Look first at a phenylalanine on one of the target's strands, with two methionines nearby and loops of charged and polar residues around them. This is our site, on an IrrE N-terminal-like domain-containing protein from an unclassified Sphingopyxis.

Here is the target: MTFAQISKARRSGEAAAHKVMDRWPSLTLPVPIKEIAVAEGCRLQAMILEDDLSGMAFIKGGQKNIVYNVLHHNNRQRFTIAHELGHHIMHERMLKNTVHVDKGVLRRDNISSGGFDDIEISANAFAASVLMPERFVRKVCPATLDLEDDALVQKFAKMFGVSGAAFTNRILNLSII

And here is our starting minibinder, 69 residues long: MEEFDLTPGQRKALSKVIDRELKKFQEKLEKGDYTEESLSSLIKLASLNPGYEEEKKEIEKIKEKLEKK

Co-folded model of the target and the binder:
């Protein structure tokens, strides 16, 4: 994929997340992703799965479904739910024809080195944007944030209920500082 | 469309996941490496595709034995 295609996919996911989060003007951190997913019409199904299976998204009998792996860390589960919600919002046509199966672990750069299609890039951008809404990042994070200060990174990551890597990547993508 | 909740493509994708989890479960069964919770979860997963009723029933029997322990 080209840089322009990657940037477009990321912006698409961010825009979709913004529309969802506009319906949640009065929330506290960490973002209540399970409640948001249910409000968007999804049924959440917690399952014990093999470690490399993070979750699934599919539509059955008109019902939107999200499956997530309860053996993963809570931050990982939260990101998985947000990621699968992104597929339901942006990729419904795909989900009517197949089941999206999410294998792997969250990485620092949101994207594996193997180069993903625009569908996965947009879903990752959606998930990061829902869990770390720009207005809350700008409100709670200092204007001069040292991303090499691990304690500070972990403090804010915990506030949003995400990994330090996910938070770091969000700050870089927002061009804060 | 209650009878056919899933398209052929959806059934194929779910079957790949269910088959893989069932294969891993057979390995765990031989080692006694399962809990009531893991069996309940596998039943839920198998229930997503109606083609797995036999496997679901077998797992339900194993779960029932574990509960009587």
């Amino acid at each position: 994929m080209t840089f322009a295609q990657i940037s477009k996919a990321r912006r698409s996911g961010e825009a979709a997340a913004h529309k969802v989060m506009d319906r949640w003007p009065s929330l506290t951190l960490p973002v209540p992703i399970k409640e948001i997913a249910v409000a968007e019409g999804c049924r959440l199904q917690a399952m014990i799965l093999e470690d490399d299976l993070s979750g699934m998204a599919f539509i059955k009998g008109g019902q939107k479904n999200i499956v997530y792996n309860v053996l993963h860390h809570n931050n990982r589960q939260r990101f998985t739910i947000a990621h699968e919600l992104g597929h339901h919002i942006m990729h419904e046509r795909m989900l009517k024809n197949t089941v999206h199966v999410d294998k792997g672990v969250l990485r620092r750069d949101n994207i594996s080195s193997g180069g993903f299609d625009d569908i996965e890039i947009s879903a990752n951008a959606f998930a990061a944007s829902v869990l770390m809404p720009e207005r809350f990042v700008r409100k709670v994070c200092p204007a001069t944030l040292d991303l090499e200060d691990d304690a500070l990174v972990q403090k804010f990551a915990k506030m949003f209920g995400v990994s330090g890597a996910a938070f770091t990547n969000r700050i870089l993508n927002l061009s804060i500082i | 469309m209650e009878e056919f909740d899933l398209t052929p493509g959806q059934r194929k994708a779910l079957s790949k996941v269910i088959d893989r989890e069932l294969k891993k479960f057979q390995e765990k069964l031989e080692k006694g490496d399962y809990t009531e919770e893991s069996l309940s979860s596998l039943i839920k997963l198998a229930s997503l595709n109606p083609g797995y009723e036999e496997e679901k029933k077998e797992i339900e029997k194993i779960k029932e034995k574990l509960e009587k322990k």

Every structure and outcome you will meet is computed, and no affinity has been measured. The binder faces the site with its first two helices and an N-terminal loop, and each trial mutates the best design so far.

## Trial 1: Position 21

Carrying E21→K, the binder is predicted to bind far worse than the starting design. The binder's E21 lies against the target's L49 and E50 and hydrogen-bonds to the backbone of E50. You might expect lysine to relieve the repulsion between the two glutamates, but the variant has no reliable placement on the target. Perhaps the backbone bond, which lysine cannot accept, matters more.

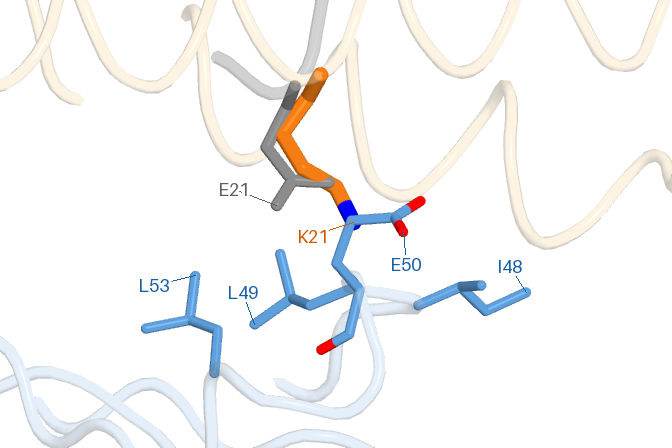
E21→K overlaid on the earlier pose near the target's L49 and E50, with the old side chain gray, the new one orange and the target's residues blue. Only one of the repeated predictions is pictured each time, with dashes for its possible hydrogen bonds; the text follows the consensus of the predictions, so the two can differ.

## Trial 2: Positions 24 and 45

In the modelled complex, K24→Y with L45→M greatly reduces affinity. The binder's K24, on helix 1, rests against the target's E50, while its L45, on helix 2, meets the target's M47. The variant's position is too uncertain to read new contacts, and we cannot divide the blame between the mutations.

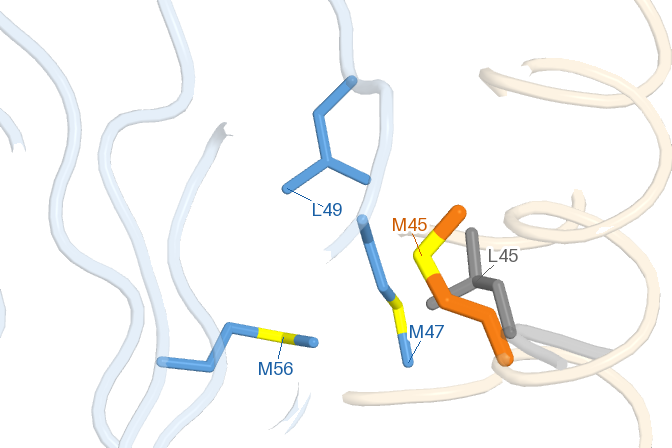
L45→M overlaid on the earlier pose, with the target's M47, L49 and M56.

## Trial 3: Positions 14 and 17

With L14→Y and V17→M, the binder is expected to hold the target far less firmly. On helix 1, L14 touches the target's V99, and V17 touches its M56 and V101. Both replacements are larger and may crowd this hydrophobic patch, though without a trustworthy pose that remains a guess.

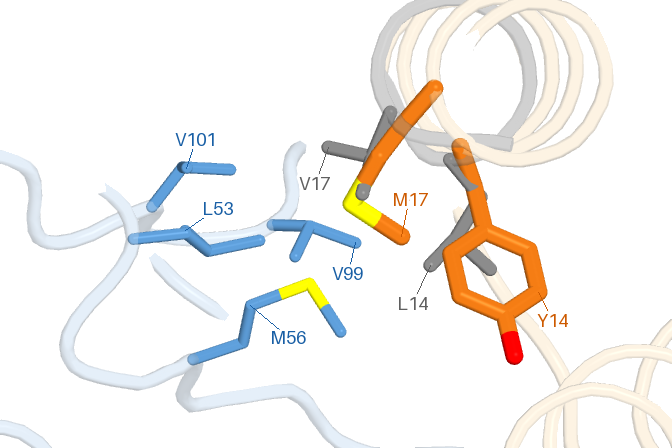
L14→Y and V17→M overlaid on the earlier pose, with the target's L53, M56, V99 and V101.

## Trial 4: Positions 10 and 24

For Q10→F with K24→Y, the predicted change in binding is a large decrease. The binder's Q10 hydrogen-bonds to the target's backbone at I59 and L95 and leans on T98 and V99. Phenylalanine cannot make those bonds, and no convincing complex forms. But the tyrosine is here too, so we cannot single out either mutation.

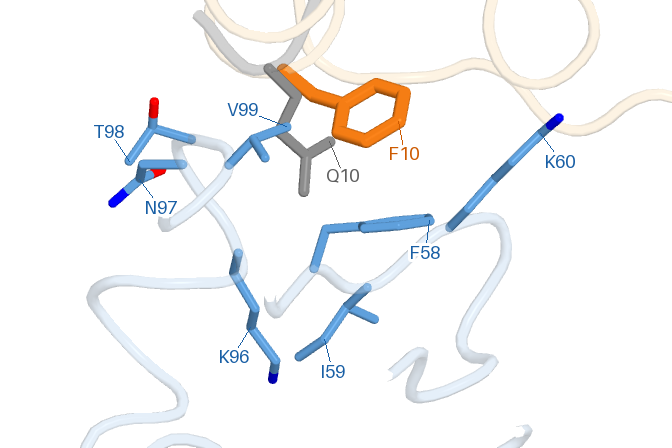
Q10→F among the target's F58, I59, T98 and V99.

## Trial 5: Positions 7 and 45

Carrying T7→R and L45→I, the binder is predicted to bind far worse. Its loop residue T7 only grazes the target's K96 and N97, and its L45 meets the target's M47. Arginine brings positive charge near a lysine, and isoleucine branches closer to the helix backbone than leucine does. Either could hurt, and the uncertain pose cannot tell us which.

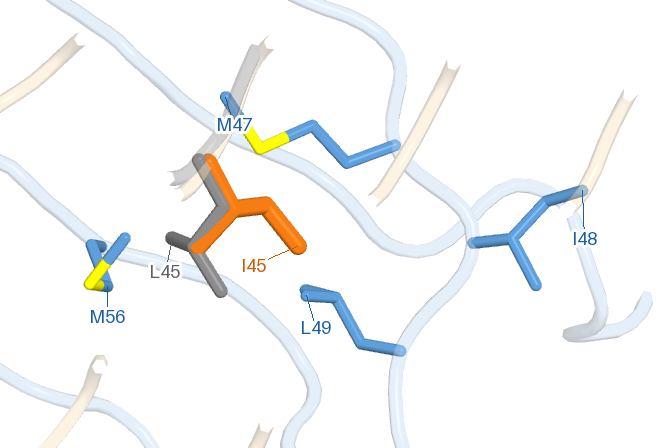
L45→I overlaid on the earlier pose, with the target's M47, I48, L49 and M56.

## Trial 6: Positions 10 and 20

Q10→L with R20→Q sharply lowers the computed affinity. Leucine cannot replace the glutamine's bonds to the target's backbone. Removing the binder's R20 also gives up a salt bridge to the target's D52, although it takes a like charge away from the target's K103. Two polar links go at once, and we get no dependable structure.

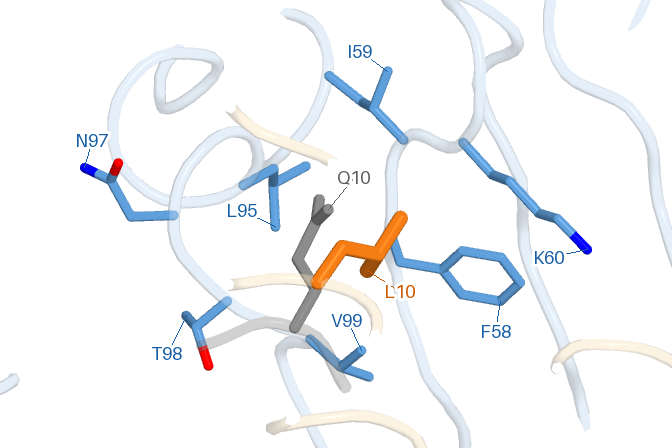
Q10→L beside the target's I59, L95, T98 and V99.

## Trial 7: Position 13

With A13→K, the binder is predicted to hold the target more firmly. On helix 1, alanine reaches only the target's V99, whereas lysine reaches V101 as well. Remember that lysine has a long hydrocarbon stem, which can plausibly cover valines while its charge stays in water. Nearby, the binder's Q10 gains a hydrogen bond to the backbone of the target's K96 and a contact with N97. We carry A13→K forward.

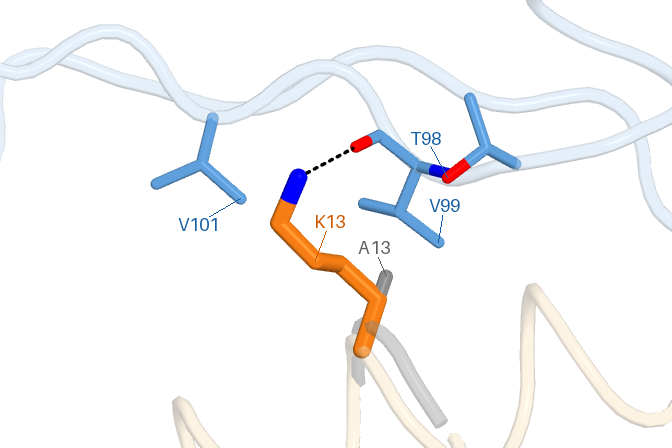
A13→K with the target's T98, V99 and V101.

## Trial 8: Position 45

For L45→M alone, the prediction is a decrease in binding against the best design so far, which now contains K13. Methionine keeps the contact with the target's M47 and extends to L49 and M56. Yet the binder's Q10 loses its new links to the target's K96 and N97, and the binder's S38 leaves the target's I48. The longer side chain may shift the whole binder, giving up more than it gains.

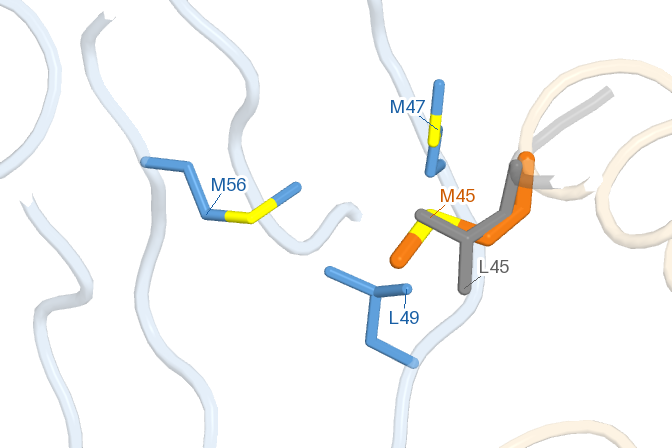
L45→M with the target's M47, L49 and M56.

## Trial 9: Position 24

Carrying K24→R, the binder is expected to bind worse than the best design so far. Arginine stays against the target's E50 and adds a salt bridge to it, while the binder's L6 picks up the target's F58. These look like gains, so the contacts do not explain the result.

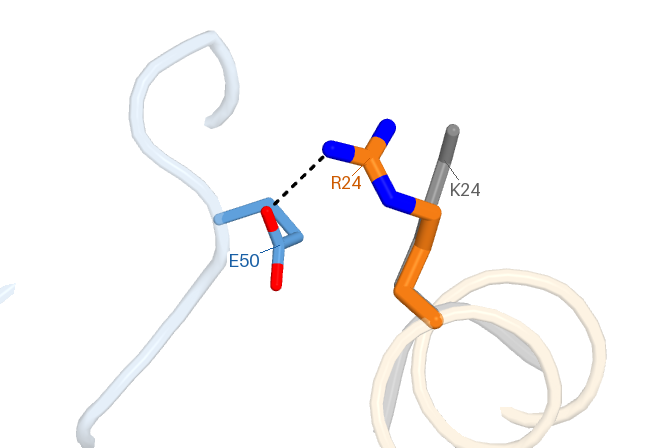
K24→R beside the target's E50.

## Trial 10: Position 24

In the modelled complex, K24→I is roughly neutral for affinity. Isoleucine rests against the target's E50 just as lysine does, which suggests that a positive charge is dispensable here. We keep the lysine and move on.

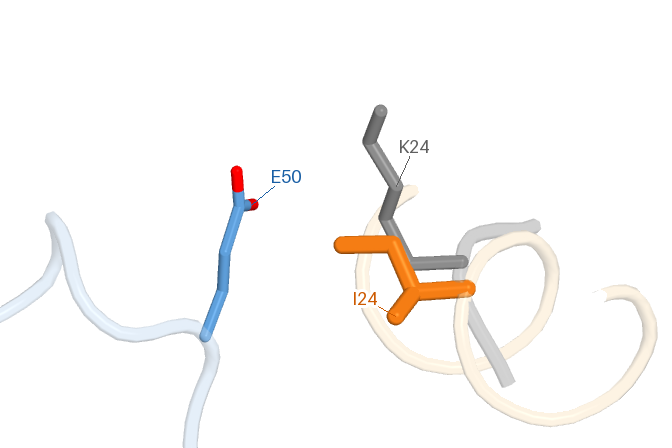
K24→I beside the target's E50.

## Trial 11: Position 21

With E21→D, the binder is predicted to hold the target far less firmly. Aspartate is just one carbon shorter, yet it loses the contacts with the target's L49 and E50, including the backbone hydrogen bond, and keeps the repulsion from E50. The binder's R20 and L45 now touch the target's E50 and L49 respectively, while S38 lets go of the target's I48. Put this beside the lysine result, and the position seems to need an acceptor with glutamate's reach.

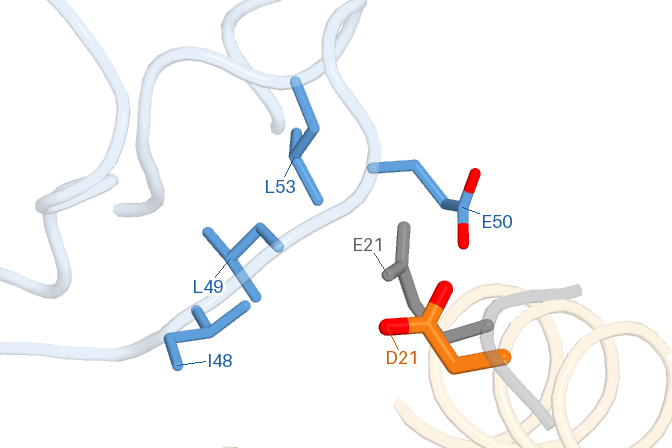
E21→D near the target's I48, L49, E50 and L53.

## Trial 12: Positions 9 and 48

For G9→E with L48→F, the computed change in binding is an increase. The binder's G9 only brushes the target's N97 and T98, whereas glutamate settles against T98 and generally suits a helix better. On helix 2, phenylalanine keeps leucine's contacts with the target's M47 and F58, along with a backbone hydrogen bond to K60, and adds Q45 and V67. The ring seems to cover these strands more fully.

Elsewhere, the binder's L14 gains the target's F58, while K13 and S38 lose the target's V101 and I48 respectively. We cannot credit either mutation alone, and we carry both forward.

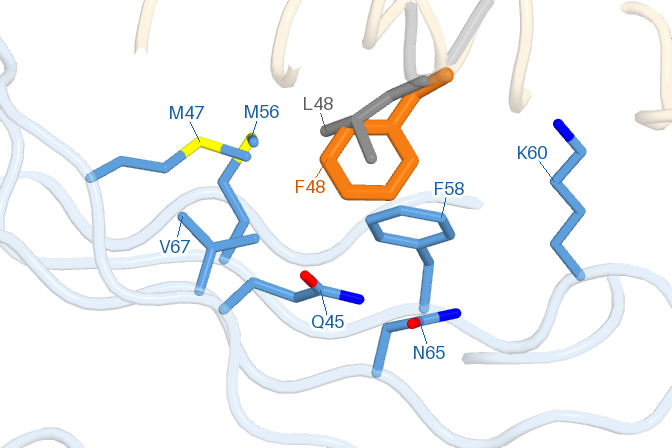
L48→F among the target's Q45, M47, F58, K60 and V67.

## Trial 13: Position 6

Carrying L6→F, the binder is predicted to bind worse than the best design so far. In the N-terminal loop, leucine touches the target's K60, and phenylalanine adds F58. But the binder's L14 loses that same F58, and its F48 loses the target's V67, even as S38 regains the target's I48. The new ring may be competing for space its neighbours already use.

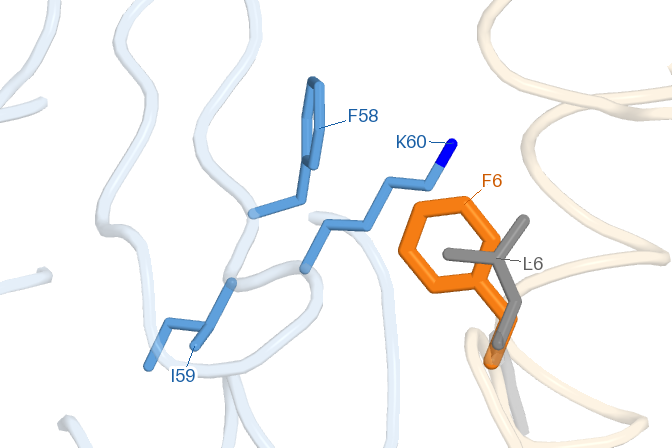
L6→F with the target's F58, I59 and K60.

## Trial 14: Position 10

Q10→R greatly reduces the predicted affinity, and this time the position changes alone. The glutamine hydrogen-bonds to the target's backbone at I59, L95 and K96, and nestles against N97, T98 and V99. With arginine, the binder finds no credible placement. Like the phenylalanine and leucine we saw earlier, it lacks the compact amide, both donor and acceptor, that this spot appears to need.

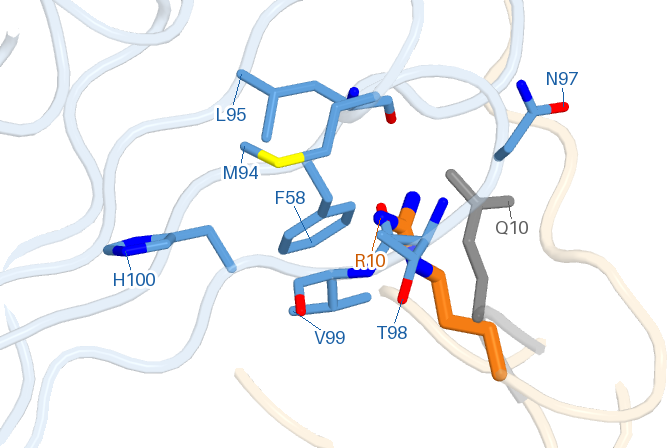
Q10→R overlaid on the earlier pose, with the target's F58, L95, N97, T98 and V99.

## Trial 15: Position 24

With K24→R, now on the design containing E9 and F48, the binder is expected to hold the target about as firmly. Arginine touches the target's E50, this time without a salt bridge, and the binder's E21 stops nestling against E50. In neither background does arginine help, so we keep lysine.

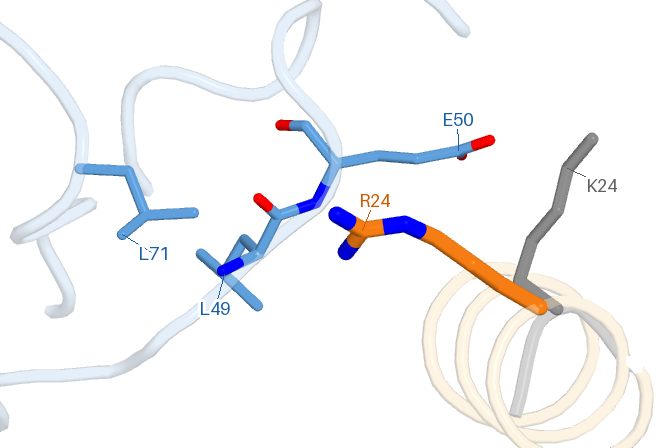
K24→R with the target's L49, E50 and L71.

## Trial 16: Position 47

For S47→A, the predicted change in binding is a decrease. Serine and alanine alike only skim the target's K60 from helix 2. The binder's S41 gains a contact with the target's M47 as its K44 loses one, but that exchange offers no clear explanation.

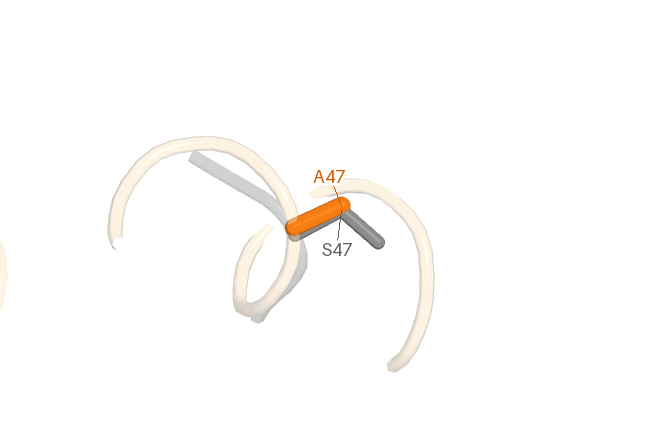
S47→A, with no target residue close enough to draw.

## Trial 17: Positions 4 and 40

Carrying F4→S and S40→N, the binder is predicted to bind much like the best design so far. Neither position has a lasting contact with the target, before or after, which fits the result. The binder's S38 regains the target's I48, and we leave both mutations behind.

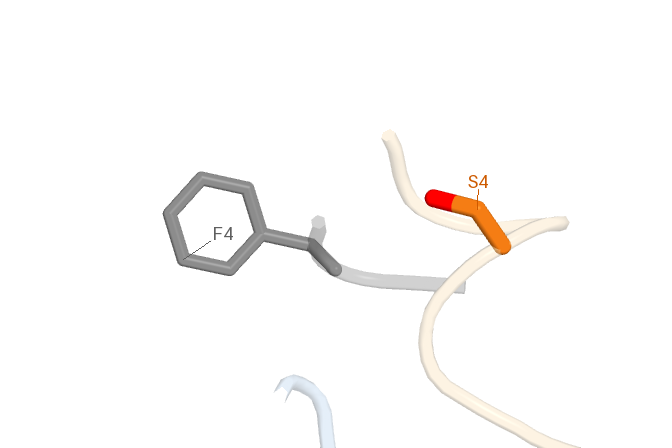
F4→S with the old binder overlaid on the new pose, and no target residue close enough to draw.

## What the target wants

Our overall best comes from trial 12 and contains G9→E, A13→K and L48→F. It is predicted to bind far better than the start, with a confidently modelled interface.

Here is its sequence: MEEFDLTPEQRKKLSKVIDRELKKFQEKLEKGDYTEESLSSLIKLASFNPGYEEEKKEIEKIKEKLEKK

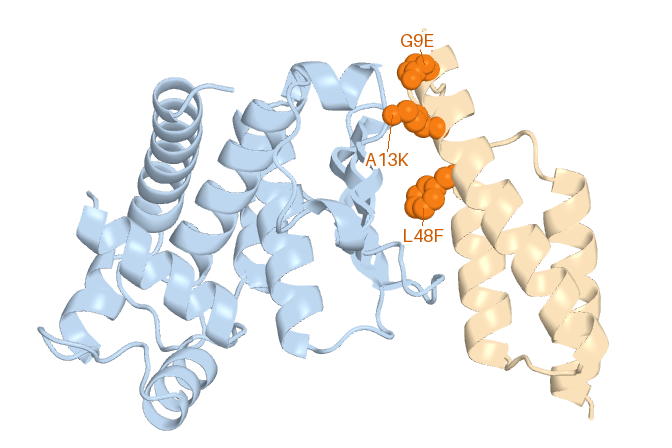
The final complex, with the target pale blue, the binder pale orange and the side chains that differ from the start as orange spheres.

So what do the predictions favor? Above all, they favor two binder side chains that bond to the target's backbone: glutamine at 10, reaching I59, L95 and K96, and glutamate at 21, reaching E50 despite the like charge. Between them, they favor a long-stemmed lysine at 13 over the target's V99, and modest hydrophobic residues at 14 and 17 against its M56, F58, V99 and V101. The binder's R20 and K28 supply salt bridges to the target's D52 and E50, though neither is tested alone.

On helix 2, the predictions favor leucine at 45 against the target's M47, serine over alanine at 47, and phenylalanine at 48 across the strands, a gain seen only together with glutamate at 9. Position 24 tolerates isoleucine and gains nothing from arginine. What they advise against is replacing Q10, shortening E21 or reversing its charge, enlarging 14 and 17 together, and reaching for extra contacts at 6 or 45 at the expense of those already made.